The target is the PRD domain-containing protein from Bacillaceae, and the binder is a nanobody numbered sequentially along its chain.

Target sequence: MVQVQERLKILLEANVITKEASKIAAEAADRLGAQAPQAPLDMLITHLATALTRLERGEELEAPPESMFKEVQQSVYLQNAMEEIRWVENRLGSILPEKEQKFLQLHYVSNFQQMGGRSL

Starting nanobody: EVQLVESGGGQVETGGSLRLSCQASGSTIDKYFMAWFRQRPGKEREFVATISKGSDTTTYGSSVKGRFTISRDNAKSTVYLQMNSLKPEDTAVYYCYALSDWSESWGQGTQVTVSS

The predicted pose of the binder on its target:
């Protein structure tokens, strides 16, 4: 949690992300709890904050390679990821564009896979 | 995935200049937001300069604005930090940072020491 706040502070000061994106990203990190491994959490939070910033600034996400999302759609963690994305949408007060939803599914699934691997 | 290596650090007298380079490998950098950060002794890592993807729009920290210039050469996959009018408080480890929509990378850092 301390490293998440430092990460967000650096990105905010550099104008990579907005204040609102930083606040929502910090809340999303808290939802994952102390079990979240640090490196996957940093990646997730950075990309969540940049996604929300793109939305606020009217910027477009580059299309990802389609093959990346096949694994995501087959992941046992897809439902967990979708639950977190619904929380983000509720917190934001709007539905994310499909490209951004798929983008976040990738990062959340990856994060949950790291948490699940640790639990074994 | 992009890998970053900084160079050009060293010792310099107050008022002097240095030019840092950040060589990227594994990918081109034209799709990356690029930045320089630094960590001064006993301080948190702080941003120094940023350059956007696409438009090459730049942003600077208040303590370096007017003295430092970030630039990029996409053909060489290299980002530069020109540091002029150096002061002892610029002494730090300087880190290159790359962010795309799909990845991020940090360099290992290069030491800059500004003597009185």

Every structure and every binding effect described here was computed, and none was measured in a laboratory.

The first mutant, T50L/L99K/D101Q, changed one residue in CDR2 and two in CDR3. It is predicted to boost binding strongly over the starting design. Thr50 had barely met the target's Ala14, whereas Leu50 packed against Ile10. Leu99 had rested on the target's Thr46; Lys99 kept that contact, reached His47 and hydrogen-bonded to it. Asp101 had formed a salt bridge with the target's Arg54 but sat close to the like-charged Glu62. Gln101 gave up the salt bridge, and its side chain hydrogen-bonded to the backbone of Glu60 and Glu62. Losing that repulsion may have helped, but the pose also shifted and the three mutations came together, so none can take the credit alone. All three were carried forward.

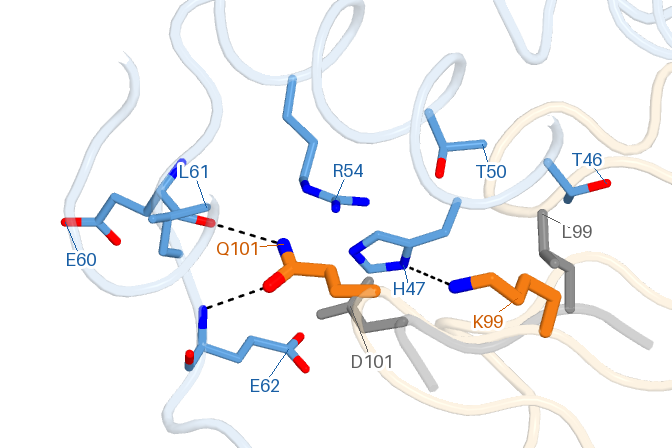
Close-up of L99K and D101Q, with the old side chains in gray, the new ones in orange and target residues including Thr46, His47, Arg54 and Glu62 in blue. Dashes in these pictures mark polar contacts in a single prediction; some don't hold up in repeat predictions, and the text doesn't count them.

Next came T59R, a single mutation in CDR2. This mutant is expected to be a much weaker binder than the best design so far. Thr59 had packed on the target's Ile10 and Ala14 and hydrogen-bonded to Glu13. Arg59 lost all of that and lay against Asn15 instead, while the pose shifted and Phe33 of the binder let go of the target's Leu11 and Thr46. Arginine is probably too bulky for a place where a small side chain had fitted. Thr59 stayed.

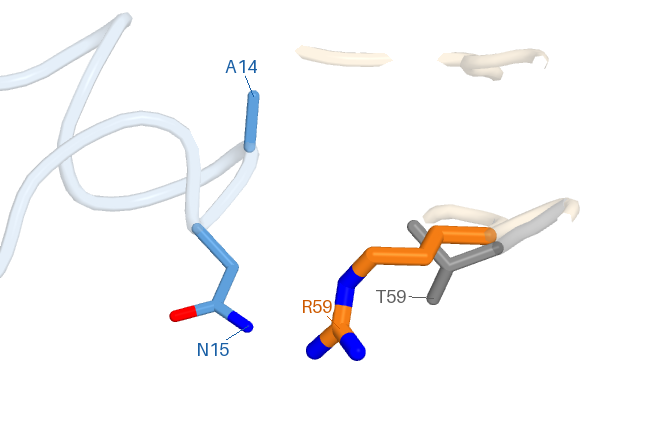
Close-up of T59R, with the old binder laid onto the new pose and the target's Ala14 and Asn15 drawn.

S55G altered another CDR2 residue, one with no lasting contact of its own with the target. Binding is predicted to diminish plainly. Glycine touched nothing either, so the differences lay elsewhere: the binder's Phe33 no longer packed on the target's Thr46, Lys53 lost its salt bridge with Glu59, and Thr59 lost its hydrogen bond to Glu13. Glu104 did gain a salt bridge with the target's Arg7. Glycine makes a backbone more flexible, which might have loosened the loop, though the contacts cannot confirm it. Ser55 was kept.

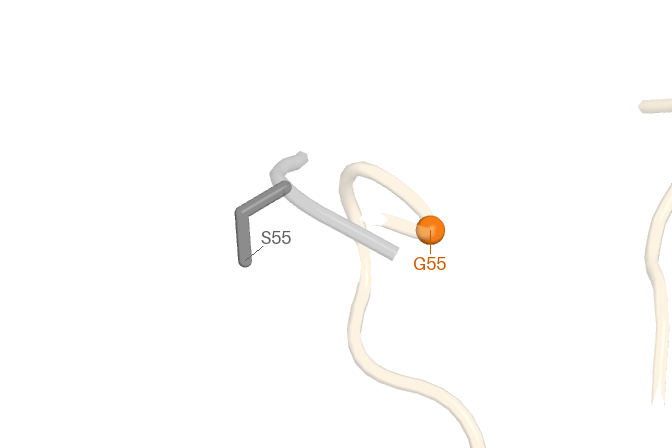
Close-up of S55G, with the old binder laid onto the new pose and no target residue close enough to be drawn.

The mutant F33S/T57I paired a CDR1 mutation with one in CDR2. Compared with the best design so far, it is expected to be a far weaker binder. Phe33 had packed on the target's Leu11, Val16 and Thr46, and Thr57 on Ala14. The model could not place the mutant reliably, so its new contacts are unknown. Serine is small and polar, and it probably could not fill the space that phenylalanine had filled, but the part played by T57I remains open. Neither mutation was kept.

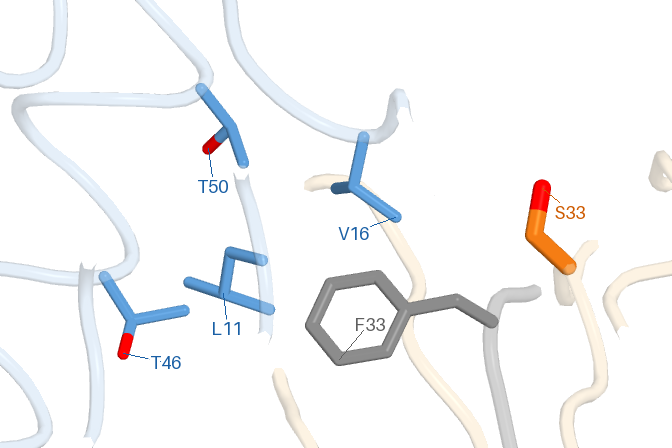
Close-up of F33S, with the target's Leu11, Val16, Thr46 and Thr50 drawn.

In F33R/S52T/K53R, position 33 changed again, this time alongside two CDR2 residues. A large drop in binding is predicted. The aromatic contacts of Phe33 were at stake once more, as was the salt bridge between the binder's Lys53 and the target's Glu59; Ser52 had made only slight contact with Ala14 and Val16. No dependable pose emerged for the mutant. A charged arginine is a poor match for nonpolar Leu11 and Val16, which may be part of the reason. The best design so far was unchanged.

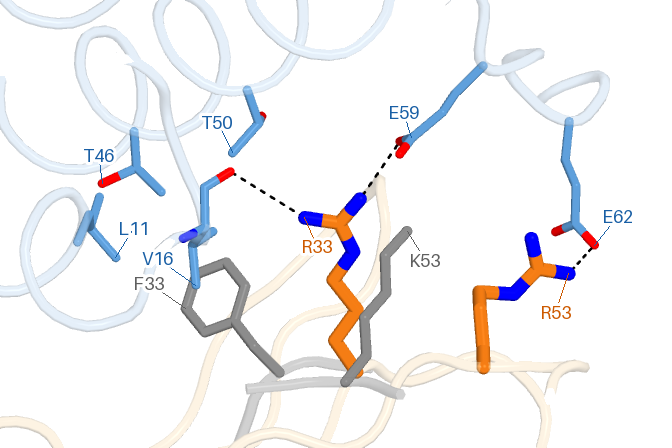
Close-up of F33R and K53R, with target residues including Leu11, Val16, Glu59 and Glu62 drawn.

K31R/L50F/K53R swapped two lysines for arginines and enlarged a nonpolar side chain. The mutant is predicted to bind much more weakly. In the best design so far, Lys31 in CDR1 bridged to the target's Glu62, Lys53 bridged to Glu59, and Leu50 packed on Ile10. Both arginines kept the positive charge, so charge alone does not account for the loss. The larger phenylalanine may have crowded the surface near Ile10, but without a reliable pose this is only a guess. All three mutations were dropped.

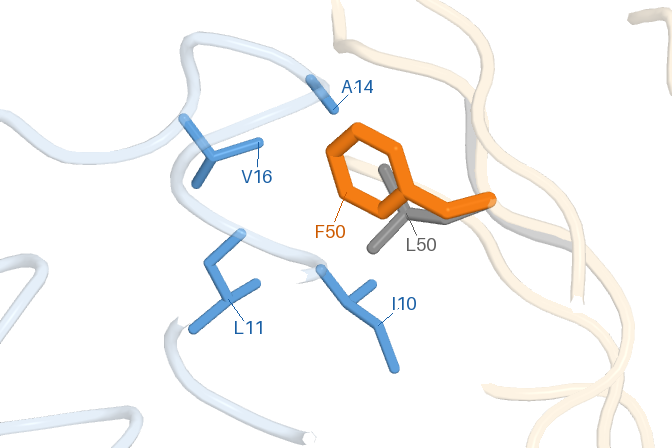
Close-up of L50F, with the mutant laid onto the earlier design's pose and the target's Ile10, Leu11, Ala14 and Val16 drawn.

The mutant K31Y/T57Y/W102D touched CDR1, CDR2 and CDR3 at once. It is expected to be a far weaker binder than the best design so far. Trp102 had been the broadest contact in the interface, packing on the target's Leu61, Glu62, Ala63, Pro64, Pro65, Lys99, Glu100 and Phe103, with a hydrogen bond from its side chain to the backbone of Glu62. Aspartate is small and negatively charged, so it likely cannot replace that packing and may be repelled by the nearby glutamates. Lys31 had also lost its chance to bridge to Glu62. The model offered no trustworthy pose, and the shares of the three mutations cannot be separated.

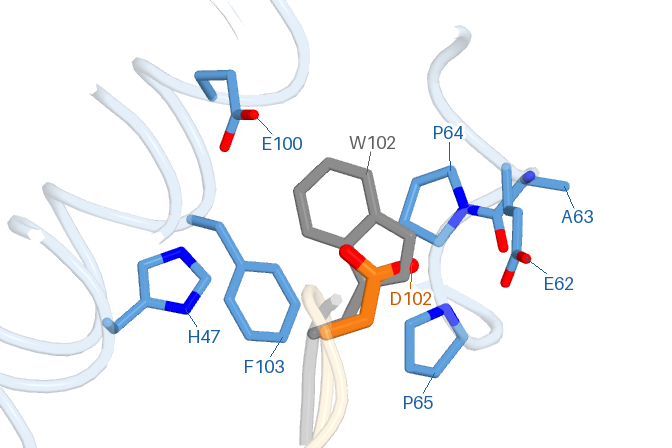
Close-up of W102D, with the mutant laid onto the earlier design's pose and target residues including Glu62, Pro64, Pro65 and Phe103 drawn.

S52E/K99V put an acid into CDR2 and a nonpolar side chain into CDR3. Binding is predicted to diminish strongly. Lys99 had packed on the target's Thr46 and His47 and hydrogen-bonded to His47; Ser52 had only grazed Ala14 and Val16. Valine's side chain cannot form a hydrogen bond, so that link to His47 was probably lost, although the mutant's pose was too uncertain to show it. Lys99 and Ser52 both remained.

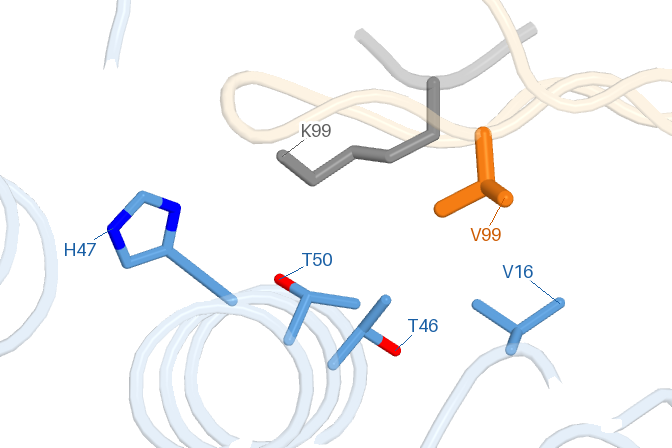
Close-up of K99V, with the target's Val16, Thr46, His47 and Thr50 drawn.

With F33Q/W102M, two large aromatic residues were replaced together. A much weaker binder is expected. Phe33 had covered the target's Leu11, Val16 and Thr46, while Trp102 had spread across the loop from Leu61 to Pro65 and onto Lys99, Glu100 and Phe103. Methionine is nonpolar but has no aromatic ring, and glutamine is polar, so both sites probably lost good packing. The model settled on no clear pose, and the two effects cannot be told apart.

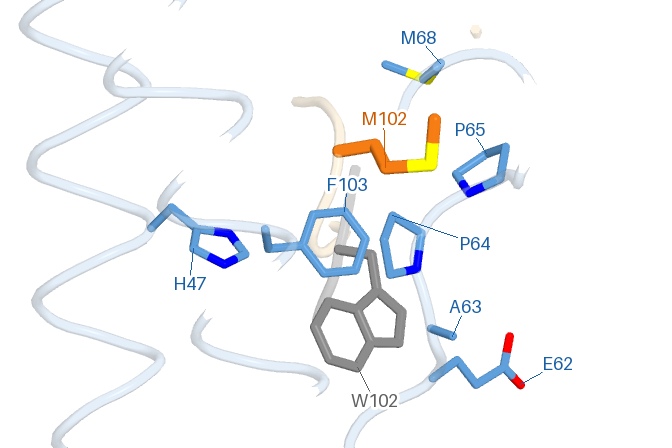
Close-up of W102M, with target residues including His47, Glu62, Pro64, Pro65 and Phe103 drawn.

L50G tested position 50 by itself. Against the best design so far, the mutant is predicted to bind far more weakly. Leu50 had packed on the target's Ile10, a nonpolar residue in a helix. Glycine has no side chain to offer there, which is a likely reason for the loss, though the mutant could not be placed with confidence. Because nothing else changed, this result does speak for Leu50 over glycine in that design.

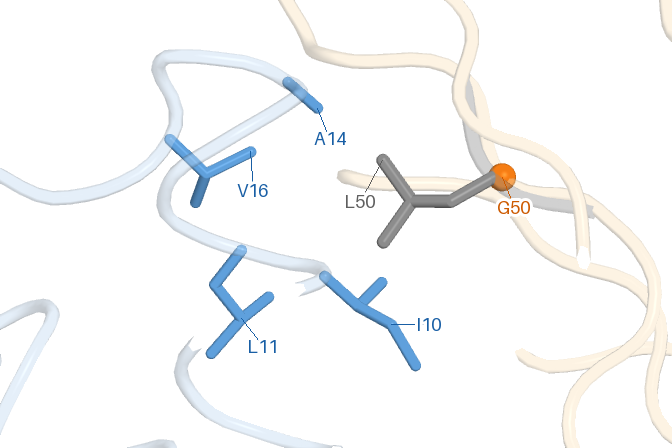
Close-up of L50G, with the mutant laid onto the earlier design's pose and the target's Ile10, Leu11, Ala14 and Val16 drawn.

W102L likewise changed a single residue, the CDR3 tryptophan. The mutant is expected to be a much weaker binder. Leucine is nonpolar, as much of this part of the target is, with Ala63, Pro64, Pro65 and Phe103 close by. But it is smaller than tryptophan, has no aromatic ring, and cannot supply the side-chain hydrogen bond to the backbone of Glu62. Being nonpolar was apparently not enough here. Trp102 stayed, and again the mutant had no reliable pose.

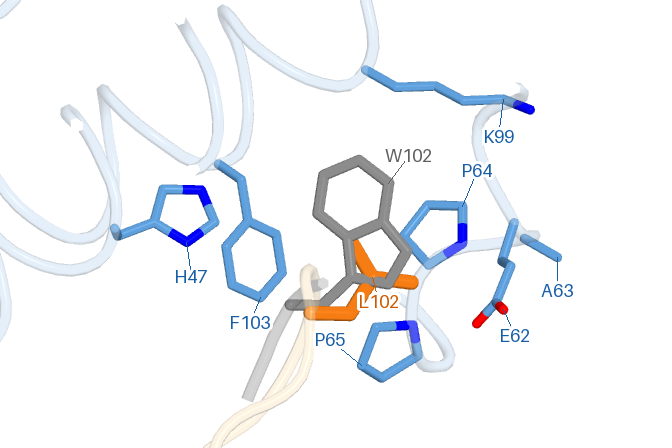
Close-up of W102L, with the mutant laid onto the earlier design's pose and target residues including Glu62, Pro64, Pro65, Lys99 and Phe103 drawn.

The mutant F33D/L50T/Q101D brought back two residues of the starting design, Thr50 and Asp101, and added an acid at position 33. Binding is predicted to fall sharply. Phe33 and Leu50 had both rested on nonpolar parts of the target, and the side chain of Gln101 had hydrogen-bonded to the backbone of Glu60 and Glu62. An acid at 101 would again face Glu62, a plausible source of repulsion. With no trustworthy pose and three mutations together, the blame cannot be assigned.

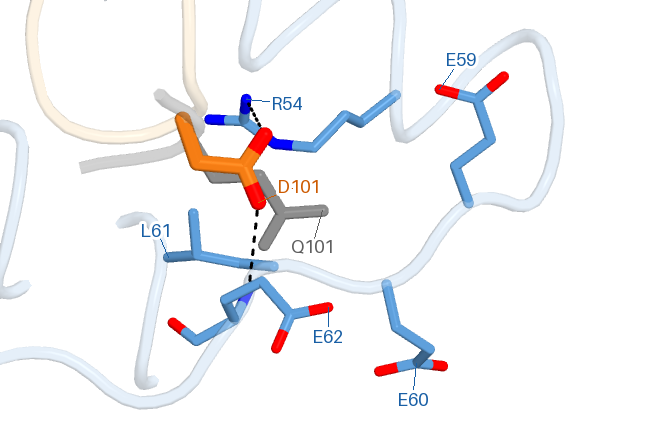
Close-up of Q101D, with the target's Arg54, Glu59, Glu60, Leu61 and Glu62 drawn.

L50S/Q101E/W102Y also combined three mutations at contact positions. It is expected to be a far weaker binder than the best design so far. Tyrosine kept an aromatic ring at 102 but is smaller than tryptophan, serine is too short and polar to replace Leu50's packing on the target's Ile10, and glutamate put a negative charge where neutral Gln101 had sat beside Glu62. Any of these could have hurt; the model gave no clear pose to choose between them.

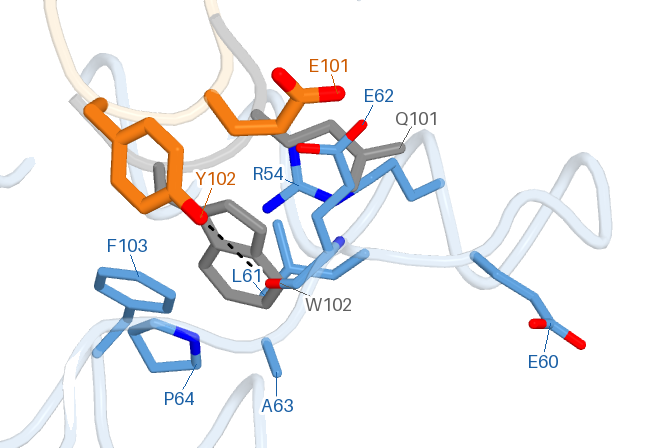
Close-up of Q101E and W102Y, with target residues including Arg54, Glu62, Pro64 and Phe103 drawn.

F33L/T57N/Y97I changed one residue in each CDR. A large loss of binding is predicted. Leu33 would still be nonpolar against the target's Leu11 and Val16, but it lacks the ring of phenylalanine. Tyr97 had made only slight contact with Thr46, and Thr57 had packed on Ala14. The absence of aromatic side chains at both 33 and 97 may matter, but the mutant's pose was unreliable and the contacts settle nothing. All three mutations were discarded.

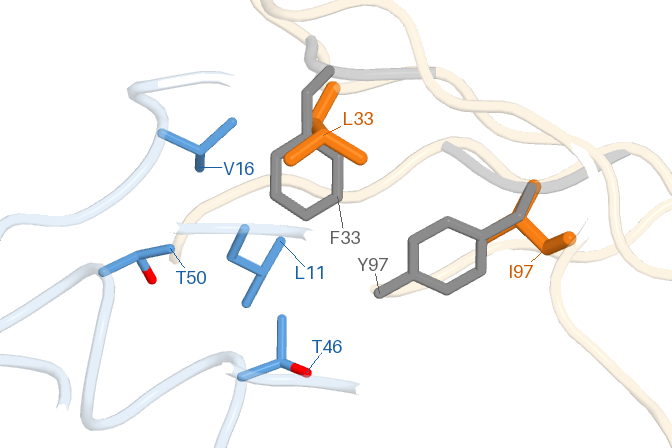
Close-up of F33L and Y97I, with the mutant laid onto the earlier design's pose and the target's Leu11, Val16, Thr46 and Thr50 drawn.

S103L was a single mutation in CDR3, beside Trp102. It is predicted to boost binding, plainly though not dramatically. Ser103 had no steady contact with the target, while Leu103 packed on Pro65. One nonpolar side chain meeting another is a sensible explanation, and it apparently outweighed the loss of Phe33's contact with the target's Thr46. Leu103 joined Leu50, Lys99 and Gln101 in the best design so far.

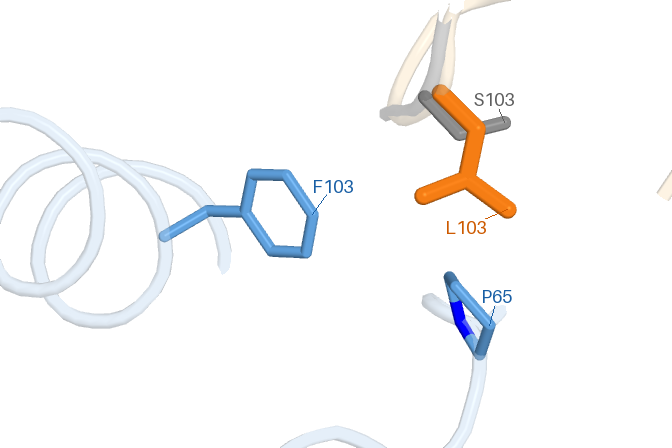
Close-up of S103L, with the target's Pro65 and Phe103 drawn.

The mutant F33W/L103F placed larger aromatic side chains at two nonpolar contacts. It is expected to bind much more weakly than the best design so far. Locally, little seemed wrong: Trp33 packed on the target's Leu11 and Val16 and also met Thr46, while Phe103 still packed on Pro65. Elsewhere, the binder lost Lys53's salt bridge with Glu59, Thr59's hydrogen bond to Glu13, and the hydrogen bond from Gln101's backbone to Arg54. The extra bulk may have disturbed these polar contacts, but they may not explain so large a drop. Phe33 and Leu103 remained.

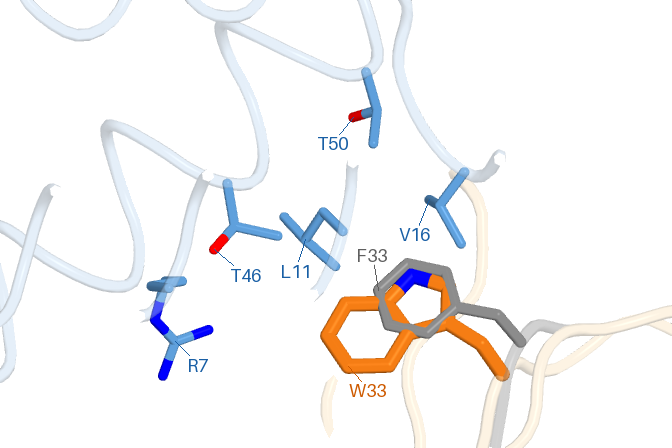
Close-up of F33W, with target residues including Leu11, Val16, Thr46 and Thr50 drawn.

F33K/Y97W replaced the CDR1 aromatic with a lysine and enlarged the one in CDR3. The mutant is predicted to be a plainly stronger binder. Lys33 left the nonpolar patch and came near the target's Arg57, a like charge that should not help. Trp97, however, packed on Leu11 and Val16, the residues Phe33 had covered, so one aromatic side chain seems to have taken over from the other. The pose shifted too: Glu44 gained a salt bridge with the target's Lys9, while Leu50 lost its packing on Ile10 and Lys53 its bridge to Glu59. The two mutations were never separated, and both were carried forward.

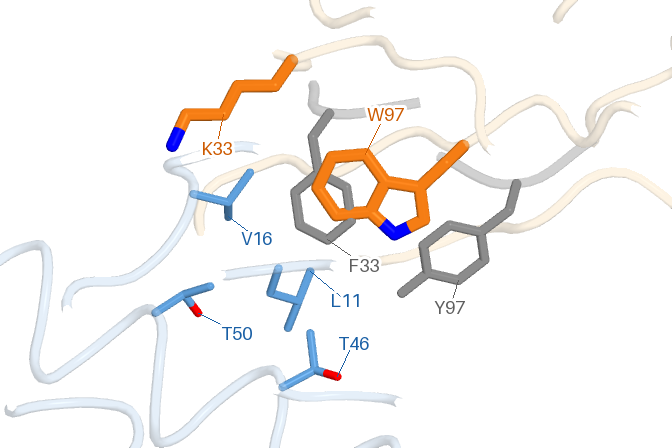
Close-up of F33K and Y97W, with the target's Leu11, Val16, Thr46 and Thr50 drawn.

Q101D was then made alone in this design. It is predicted to diminish binding strongly. Asp101 did gain a salt bridge with the target's Arg54, but it came close to Glu62, lost its side-chain hydrogen bond to the backbone of Glu60, and no longer used its own backbone to bond to Arg54. Repulsion from Glu62 may have outweighed the attraction to Arg54. Trp102 also lost its packing on the target's Lys99 and Glu100. Gln101 was kept.

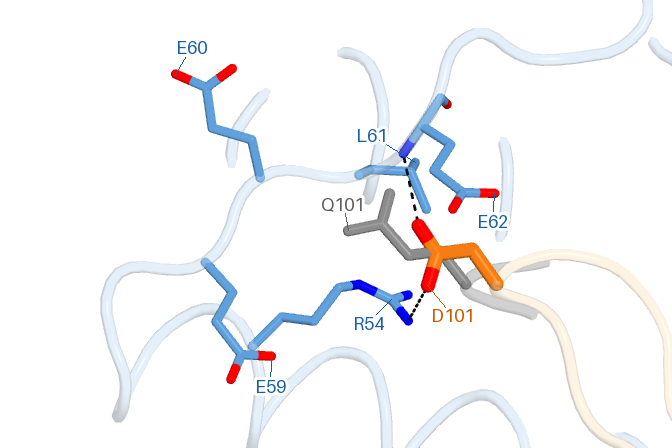
Close-up of Q101D, with the target's Arg54, Glu59, Glu60, Leu61 and Glu62 drawn.

The overall best is therefore the F33K/Y97W mutant, which carries F33K, T50L, Y97W, L99K, D101Q and S103L and is predicted to bind far more strongly than the starting design.

Best design: EVQLVESGGGQVETGGSLRLSCQASGSTIDKYKMAWFRQRPGKEREFVALISKGSDTTTYGSSVKGRFTISRDNAKSTVYLQMNSLKPEDTAVYYCWAKSQWLESWGQGTQVTVSS

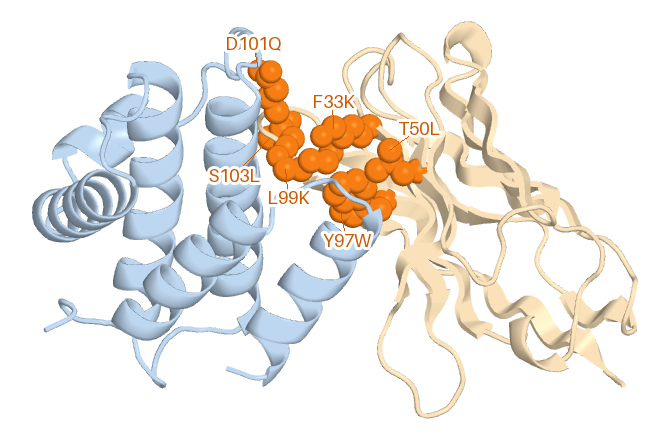
The whole final complex, with the target in pale blue, the binder in pale orange and the side chains that differ from the start as orange spheres.

What does this target want from a binder? The predictions favor a CDR3 that does most of the work. Position 102 calls for tryptophan, a large aromatic side chain that lies against the target's Ala63, Pro64, Pro65 and Phe103 and can also hydrogen-bond to the loop's backbone. Leucine alone was expected to cost a great deal there, and aspartate, methionine and tyrosine appeared only in combinations that also did badly. Position 101 favors a neutral, hydrogen-bonding glutamine. An acid there can reach Arg54 but also faces Glu62, and aspartate alone brought a large predicted loss. Position 103 suits leucine, packed on Pro65; phenylalanine was tried only alongside F33W.

The nonpolar patch at Leu11 and Val16 wants an aromatic side chain, but it need not come from one fixed position. Phe33 served in the earlier designs, and Trp97 did so in the best one, where Lys33 was tolerated. With Tyr97 or Ile97 in place, every substitute tried for Phe33 went with a large predicted loss, always in company with other mutations. Lysine at 99 is a reasonable choice for its contacts with Thr46 and His47, though its own effect was never isolated.

In CDR2, the predictions favor threonine over arginine at 59 and serine over glycine at 55. Leucine at 50 beat glycine in an earlier design, but it no longer packs on Ile10 in the best one, so its value there is less certain. Lys53 bridges to the target's Glu62 in the best design, while Glu44 and Glu104 pair with Lys9 and Arg7; none of these three was tested alone. Above all, the predictions advise against trimming Trp102, placing an acid beside Glu62, or assuming that a bigger side chain or one more salt bridge must be an improvement.